User: The target is the cell shape-determining protein MreC from the Microgenomates group: MKIDLGGSEGVEIGMNLVSENIYVGRVVLVNDRESLVQLPTDPNSRMPVVVKQPGSTGFQARGLLIGKFGGQLVLERVLQEEEIRQGDLVVTSGEEGYLPDLVIGQIKEVVKGTAEIYQQAAVSPLIDYSSLRFVFLVMP
The starting minibinder is: SGFTKRELREELKKNREKLGLNFVLIIDPADVTPELMEKWSELYDEMAKRKASLEEVIREVSRLLEENQ

Computed backbone of the complex, before any changes:
Amino acid sequence: MKIDLGGSEGVEIGMNLVSENIYVGRVVLVNDRESLVQLPTDPNSRMPVVVKQPGSTGFQARGLLIGKFGGQLVLERVLQEEEIRQGDLVVTSGEEGYLPDLVIGQIKEVVKGTAEIYQQAAVSPLIDYSSLRFVFLVMP
Amino acid sequence: SGFTKRELREELKKNREKLGLNFVLIIDPADVTPELMEKWSELYDEMAKRKASLEEVIREVSRLLEENQ
Repeated sequence: MKIDLGGSEGVEIGMNLVSENIYVGRVVLVNDRESLVQLPTDPNSRMPVVVKQPGSTGFQARGLLIGKFGGQLVLERVLQEEEIRQGDLVVTSGEEGYLPDLVIGQIKEVVKGTAEIYQQAAVSPLIDYSSLRFVFLVMP
Repeated sequence: SGFTKRELREELKKNREKLGLNFVLIIDPADVTPELMEKWSELYDEMAKRKASLEEVIREVSRLLEENQ
């Protein structure tokens, strides 16, 4: 996603874009008057996240959210003993320069192997990023 | 619409500076009327008086924008 703000306006790599409490993306390239924003669904996007039951103040699990071609999201590297369920929220953890407590999506389907340390889940994005009419760029 | 991209950016910059907060609103100028901008300026003045937090500003500005689209 391209934005008409760049280094001359104070944009820096790693800055987060948000819509209310929803994570939209982060700046990955900065030109003088325009910048490139990486969405969670970008195939190169890898984000540390936590899993929360809706309405809960704590989290049940941690993982890595991976963007896939076709606008898909996969939650990986969740320990088998951590409980995750369809409908649980996938939320930014606040690690690696991400703002904490921003919702990304919901678990659609959990995949557990019987002999693996990790489980995986398919995740549905909470919003259609192409339909956004406005976003906030948060500066440190 | 009533604004060019440059004019919209300048007005939003002025409003942001009143609050002393580190954010930028990104919106298509075609979605902004002079009437909406006046409502934003009034809202920003109110929030500046009570020293609203960034989360509160994002919430209140989003509410106003959704009501006027």
How does it sit?

Model: All structures and binding outcomes here are computed, not measured. The binder's strand pairs with a target strand, Val24 and Ile26 making backbone hydrogen bonds to target Leu137 and Val135. That strand and the binder's third helix cover target Phe134 and Phe136, while binder Lys5 and Arg9 form salt bridges with target Asp4 and Glu9.

User: Label the binder variant p.Glu11Arg as gain, loss or neutral.

Model: A predicted gain, making it the current lead. Neither side chain at this first-helix position steadily touches the target, and binder Val24 loses contact with target Met139, so the contacts don't explain it.

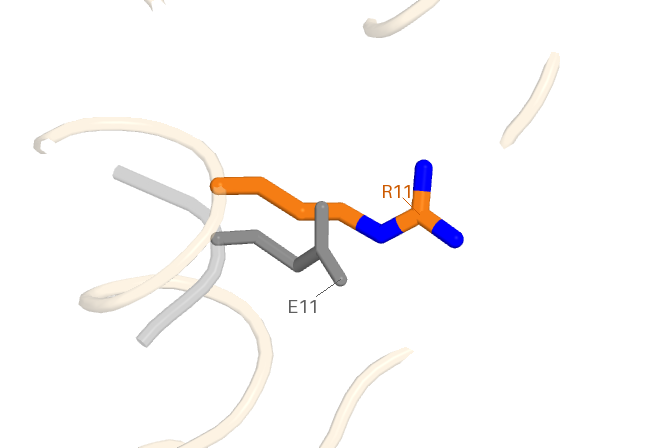
Close-up of p.Glu11Arg, old side chain gray and new orange, with target residues, otherwise blue, too distant to draw. The close-ups each come from a single predicted structure, whose polar contacts are dashed; the text follows the consensus of the predictions, so the two can differ.

User: How does p.Asn22Asp/p.Phe23Tyr change affinity?

Model: It is predicted to lower it sharply. Loop residue 22 loses its contacts with target Pro140 and the binder shifts, though Tyr23 still meets target Phe136. Either change could be responsible.

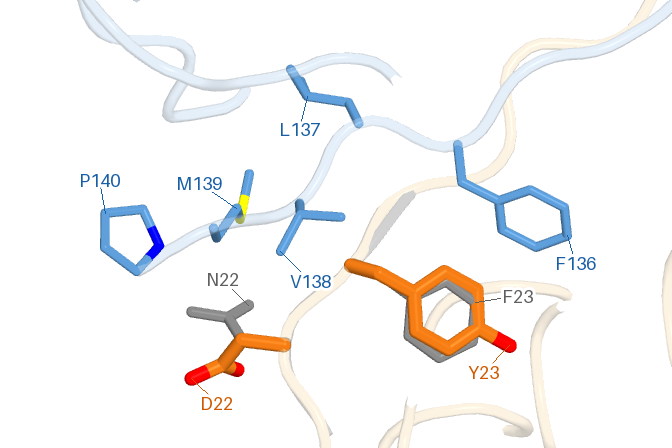
The p.Asn22Asp/p.Phe23Tyr changes beside target Phe136, Met139 and Pro140.

User: Say we introduce p.Leu25Trp. Gain, loss or no real change?

Model: A large predicted loss. Strand residue Leu25 rests against target Phe134 and Phe136; with tryptophan, no reliable binding arrangement emerges, perhaps because the rings lack room.

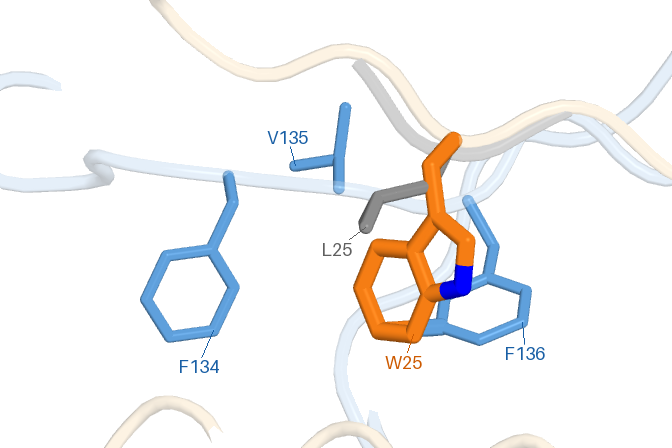
The p.Leu25Trp change beside target Phe134 and Phe136.

User: Does p.Phe23Glu bind better or worse than the current lead?

Model: Far worse, as modelled. Glutamate still reaches target Phe136 from the strand, but a charge probably suits that ring poorly. Binder Leu54 also leaves target Val138.

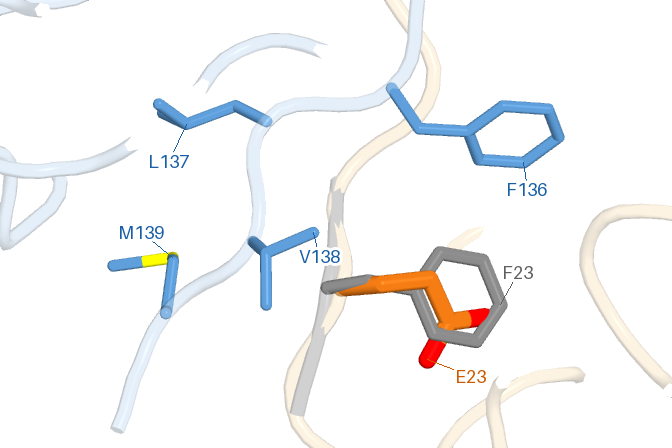
The p.Phe23Glu change near target Phe136 and Val138.

User: Briefly, how does p.Val24Ala/p.Ser41Glu fare?

Model: Better in the prediction, so both carry forward. Ala24 keeps the backbone bond and touches target Leu137 instead of Leu5, while position 41, in the second helix, makes no lasting contact. Neither can take sole credit.

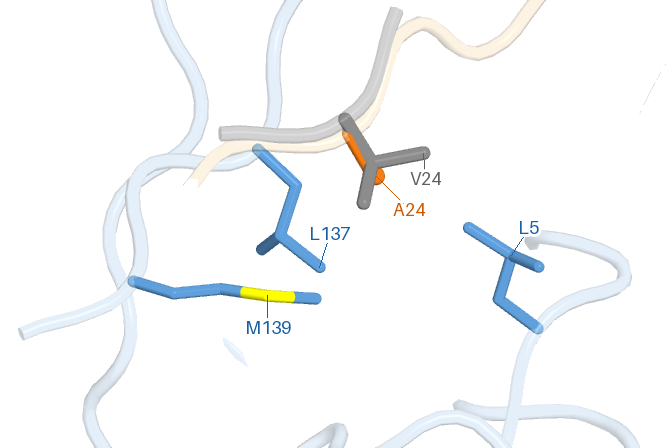
The p.Val24Ala change among target Leu5, Leu137 and Met139.

User: Label p.Asn15Leu/p.Leu19Val/p.Leu21Lys/p.Glu66Arg as gain, loss or neutral.

Model: A computed gain, and all four join the current lead. In the third helix, Glu66 sits near the like-charged target Glu20, whereas Arg66 forms a salt bridge with it. That plausibly helps, though the other three, without steady target contacts, may contribute.

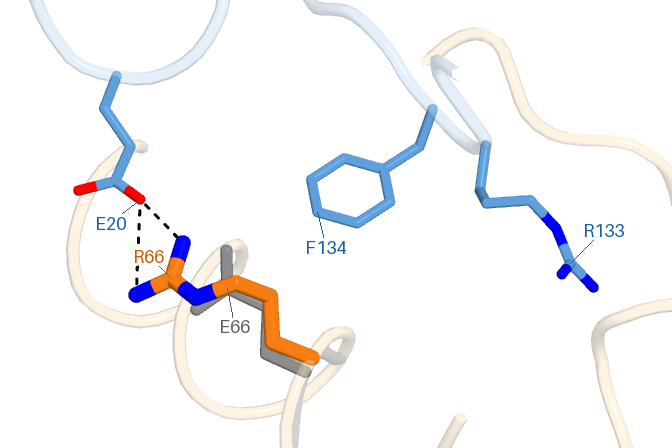
The p.Glu66Arg change near target Glu20 and Phe134.

User: How does p.Ile26Pro/p.Leu65Ile change affinity?

Model: Predicted affinity falls steeply, with no dependable placement. Ile26 hydrogen-bonds to target Val135, and Leu65 covers target Phe134. Proline lacks a backbone amide hydrogen and may break the strand pairing, but its effect isn't isolated.

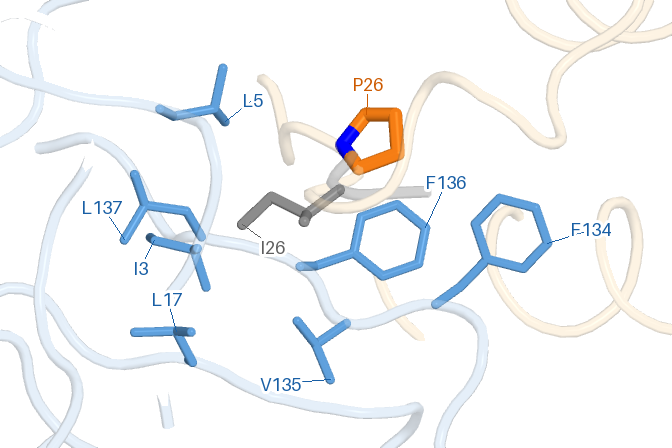
The p.Ile26Pro change beside target Ile3, Leu5 and Val135.

User: Say we introduce p.Val61Phe. Gain, loss or no real change?

Model: A large modelled loss. Both side chains touch target Phe136 from the third helix, and binder Gln69 even gains a hydrogen bond to target Arg133. The contacts don't explain it, though crowding is possible.

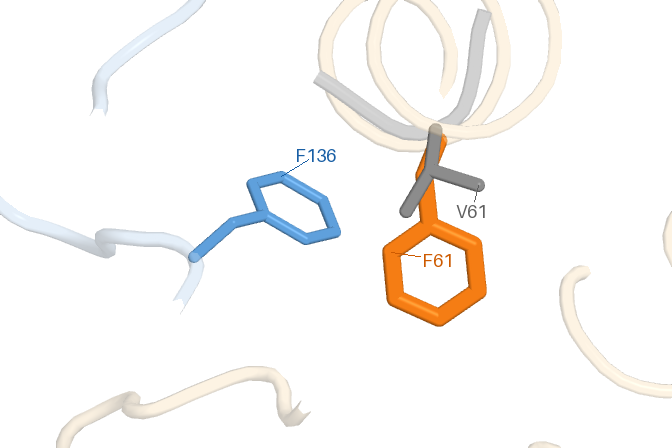
The p.Val61Phe change beside target Phe136.

User: Does p.Ile26Trp leave binding better or worse?

Model: Worse, by prediction. Tryptophan keeps the backbone bond but trades target Ile3 and Leu5 for Asp4, Arg133 and Phe134. Binder Asn22 also releases target Met139 and Pro140, suggesting that the bulk unsettles the strand's other end.

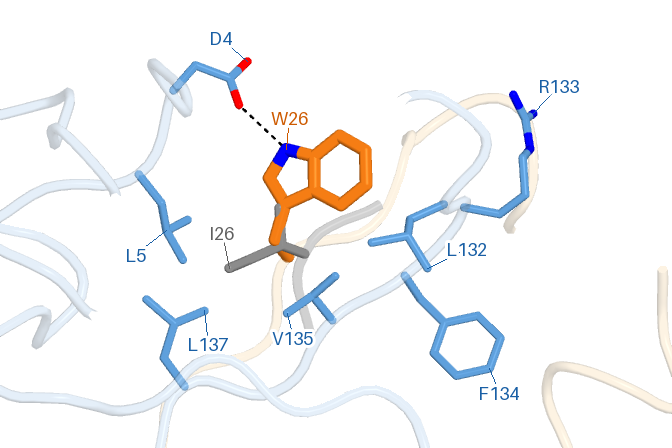
The p.Ile26Trp change near target Asp4, Arg133 and Phe134.

User: How does p.Leu12Phe/p.Asn22Tyr/p.Ile58Leu/p.Arg66Glu fare against the current lead?

Model: Far worse in the model, which cannot place it reliably. Leu12 has no steady contact, but Asn22 holds target Met139 and Pro140, Ile58 touches target Phe136, and Arg66 pairs with target Glu20. Disturbing any of these could matter.

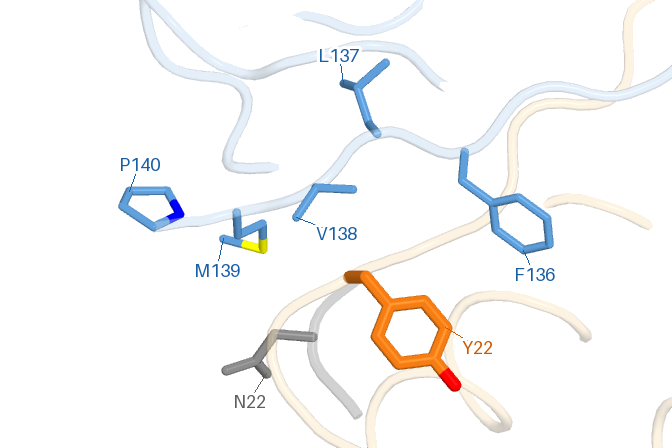
The p.Asn22Tyr change near target Met139 and Pro140.

User: Label p.Ile26Val as gain, loss or neutral.

Model: Neutral in predicted binding, so Ile26 stays. Valine loses target Leu5 but retains Ile3 and Val135, backbone bond included, which apparently suffices.

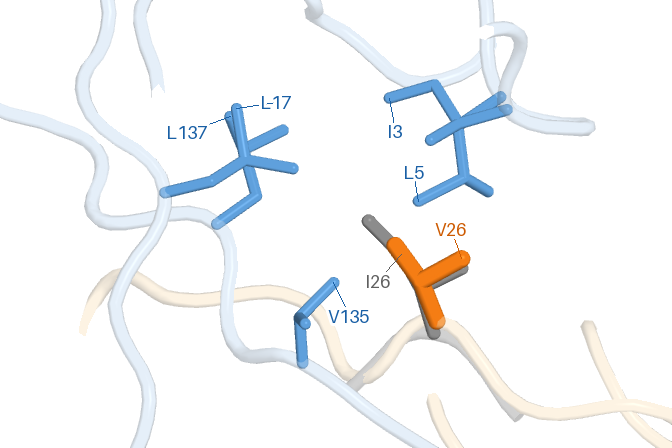
The p.Ile26Val change among target Ile3, Leu5 and Val135.

User: How does p.Asp31Gln change affinity?

Model: It is expected to leave it about unchanged, and Asp31 stays. This loop residue exchanges a salt bridge with target Arg133 for packing and a hydrogen bond to that arginine's backbone, seemingly an even trade.

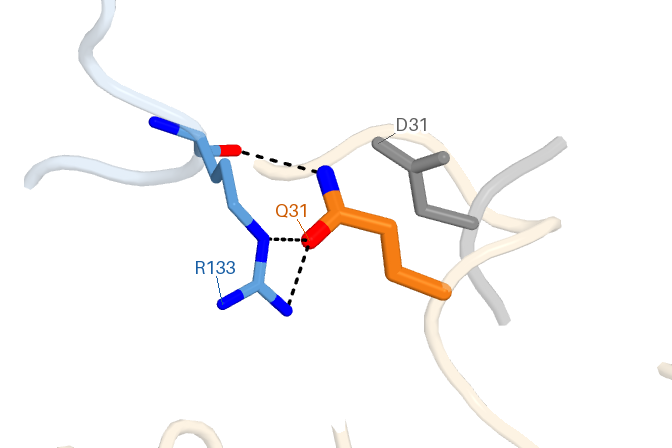
The p.Asp31Gln change beside target Arg133.

User: Say we introduce p.Ile58Val. Gain, loss or no real change?

Model: A predicted loss. This third-helix residue still touches target Phe136 and now also Glu20. No lost contact explains it, though the shorter side chain may cover the ring less fully.

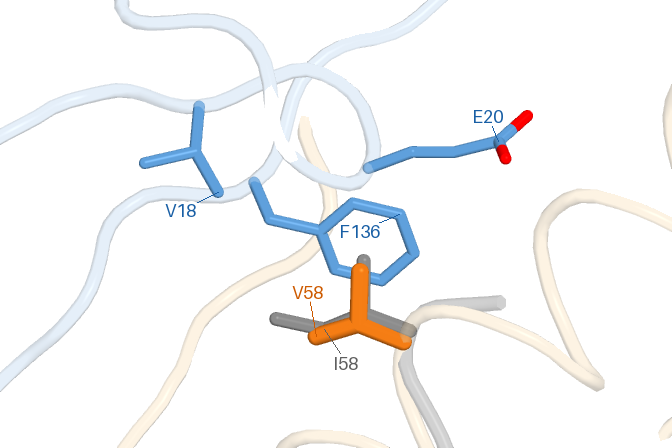
The p.Ile58Val change near target Glu20 and Phe136.

User: Does p.Asn22Trp leave binding better or worse?

Model: Much worse, as computed. Asparagine's hydrogen bonds to target Met139 and Pro140 vanish, and tryptophan lies against target Gly10, Met15 and Leu137 instead. That packing apparently cannot replace the loop's polar anchor.

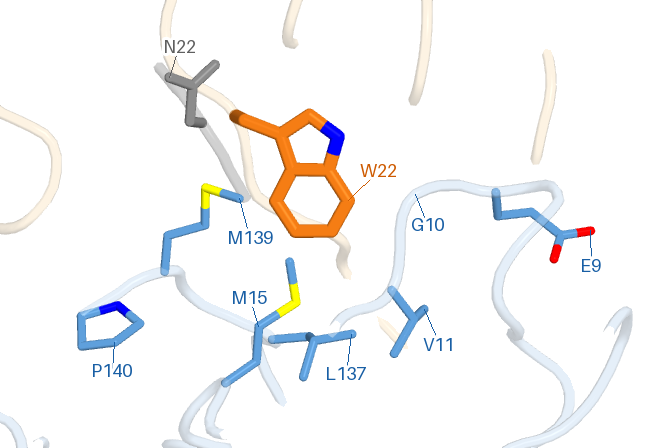
The p.Asn22Trp change near target Gly10, Met15 and Met139.

User: Briefly, how does p.Ala24Trp fare?

Model: Better by prediction, becoming the current lead. Alanine touches only target Leu137; tryptophan adds target Leu5, Glu9 and Met139, with a hydrogen bond to the Glu9 backbone. Its broad ring system probably covers nonpolar surface that alanine leaves exposed.

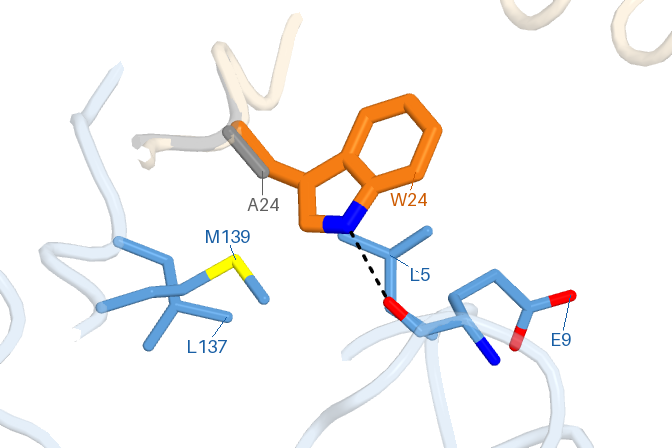
The p.Ala24Trp change among target Leu5, Glu9, Leu137 and Met139.

User: Label p.Trp24Lys/p.Ser62Val as gain, loss or neutral.

Model: A computed loss. Lys24 keeps the hydrogen bonds but swaps tryptophan's broad packing for target Gly10, while Val62, in the third helix, adds target Phe136. Binder Asn22 also loses its hydrogen bonds. Removing the rings may be the cost, but the changes aren't separated.

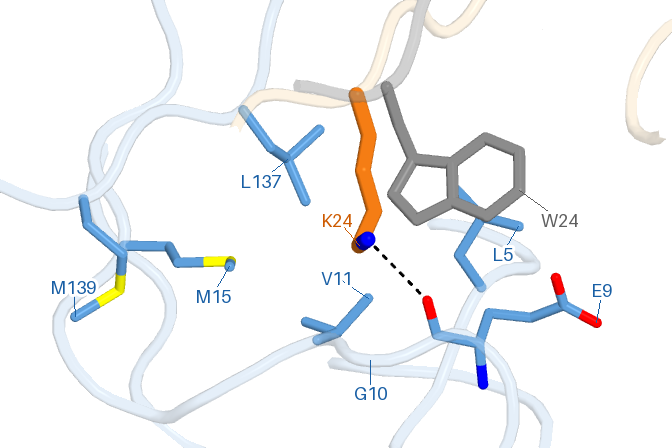
The p.Trp24Lys change near target Leu5, Glu9 and Gly10.

User: How does p.Phe23Tyr/p.Leu25Tyr change affinity?

Model: Modelled affinity drops greatly. Both tyrosines still meet target Phe136, and Tyr25 keeps target Phe134, but binder Asn22 loses target Met139, and Arg9 switches from target Glu9 to Asp4. Added hydroxyls or bulk may fit this nonpolar patch badly.

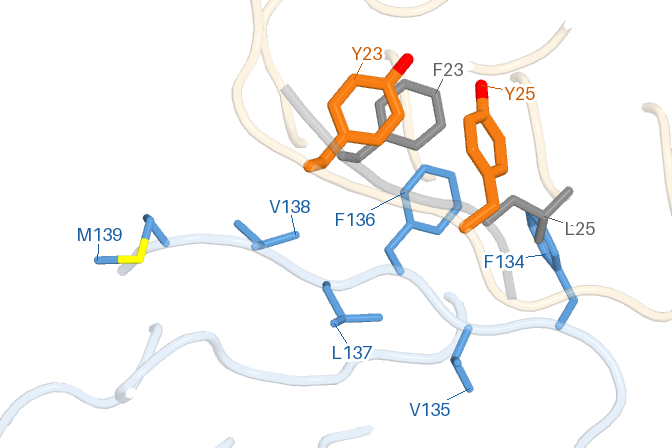
The p.Phe23Tyr/p.Leu25Tyr changes beside target Phe134 and Phe136.

User: Say we introduce p.Arg66Glu alone. Gain, loss or no real change?

Model: A large predicted loss. The salt bridge with target Glu20 gives way to neighbouring negative charges, and binder Asn22 loses its hydrogen bonds. This supports charge pairing as a reason for the earlier gain involving Arg66.

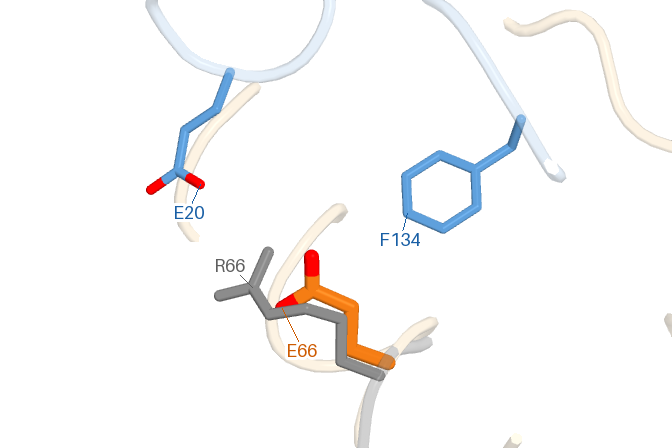
The p.Arg66Glu change near target Glu20 and Phe134.

User: Which design comes out best overall?

Model: The one carrying p.Glu11Arg/p.Asn15Leu/p.Leu19Val/p.Leu21Lys/p.Val24Trp/p.Ser41Glu/p.Glu66Arg, predicted to bind far better than the start, with a confidently modelled interface: SGFTKRELRERLKKLREKVGKNFWLIIDPADVTPELMEKWEELYDEMAKRKASLEEVIREVSRLLRENQ

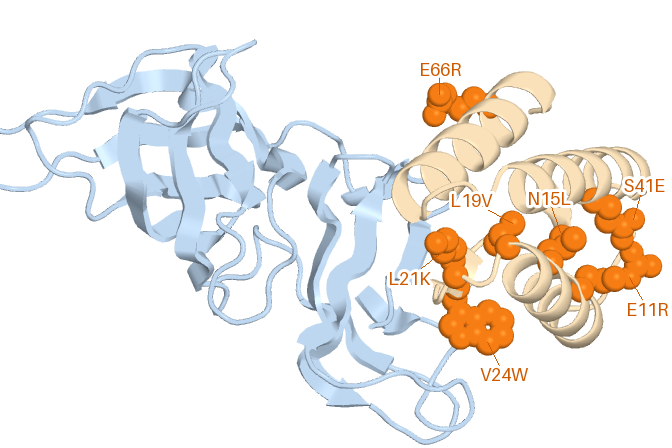
The whole final complex, target pale blue and binder pale orange, with side chains that differ from the start as orange spheres.

User: What does this target want from a binder?

Model: The predictions favor a strand paired with target Val135 and Leu137, carrying tryptophan at 24 and isoleucine or valine at 26, with Asn22 anchoring the preceding loop. Over target Phe134 and Phe136, they favor keeping the binder's nonpolar Phe23, Leu25, Ile58 and Val61. Opposite target Glu20, they favor a positive arginine at 66.

They disfavor negative charge at binder positions 23 and 66, large aromatic side chains at 22, 25, 26 and 61, shortening Ile58 and, less certainly, proline in the strand.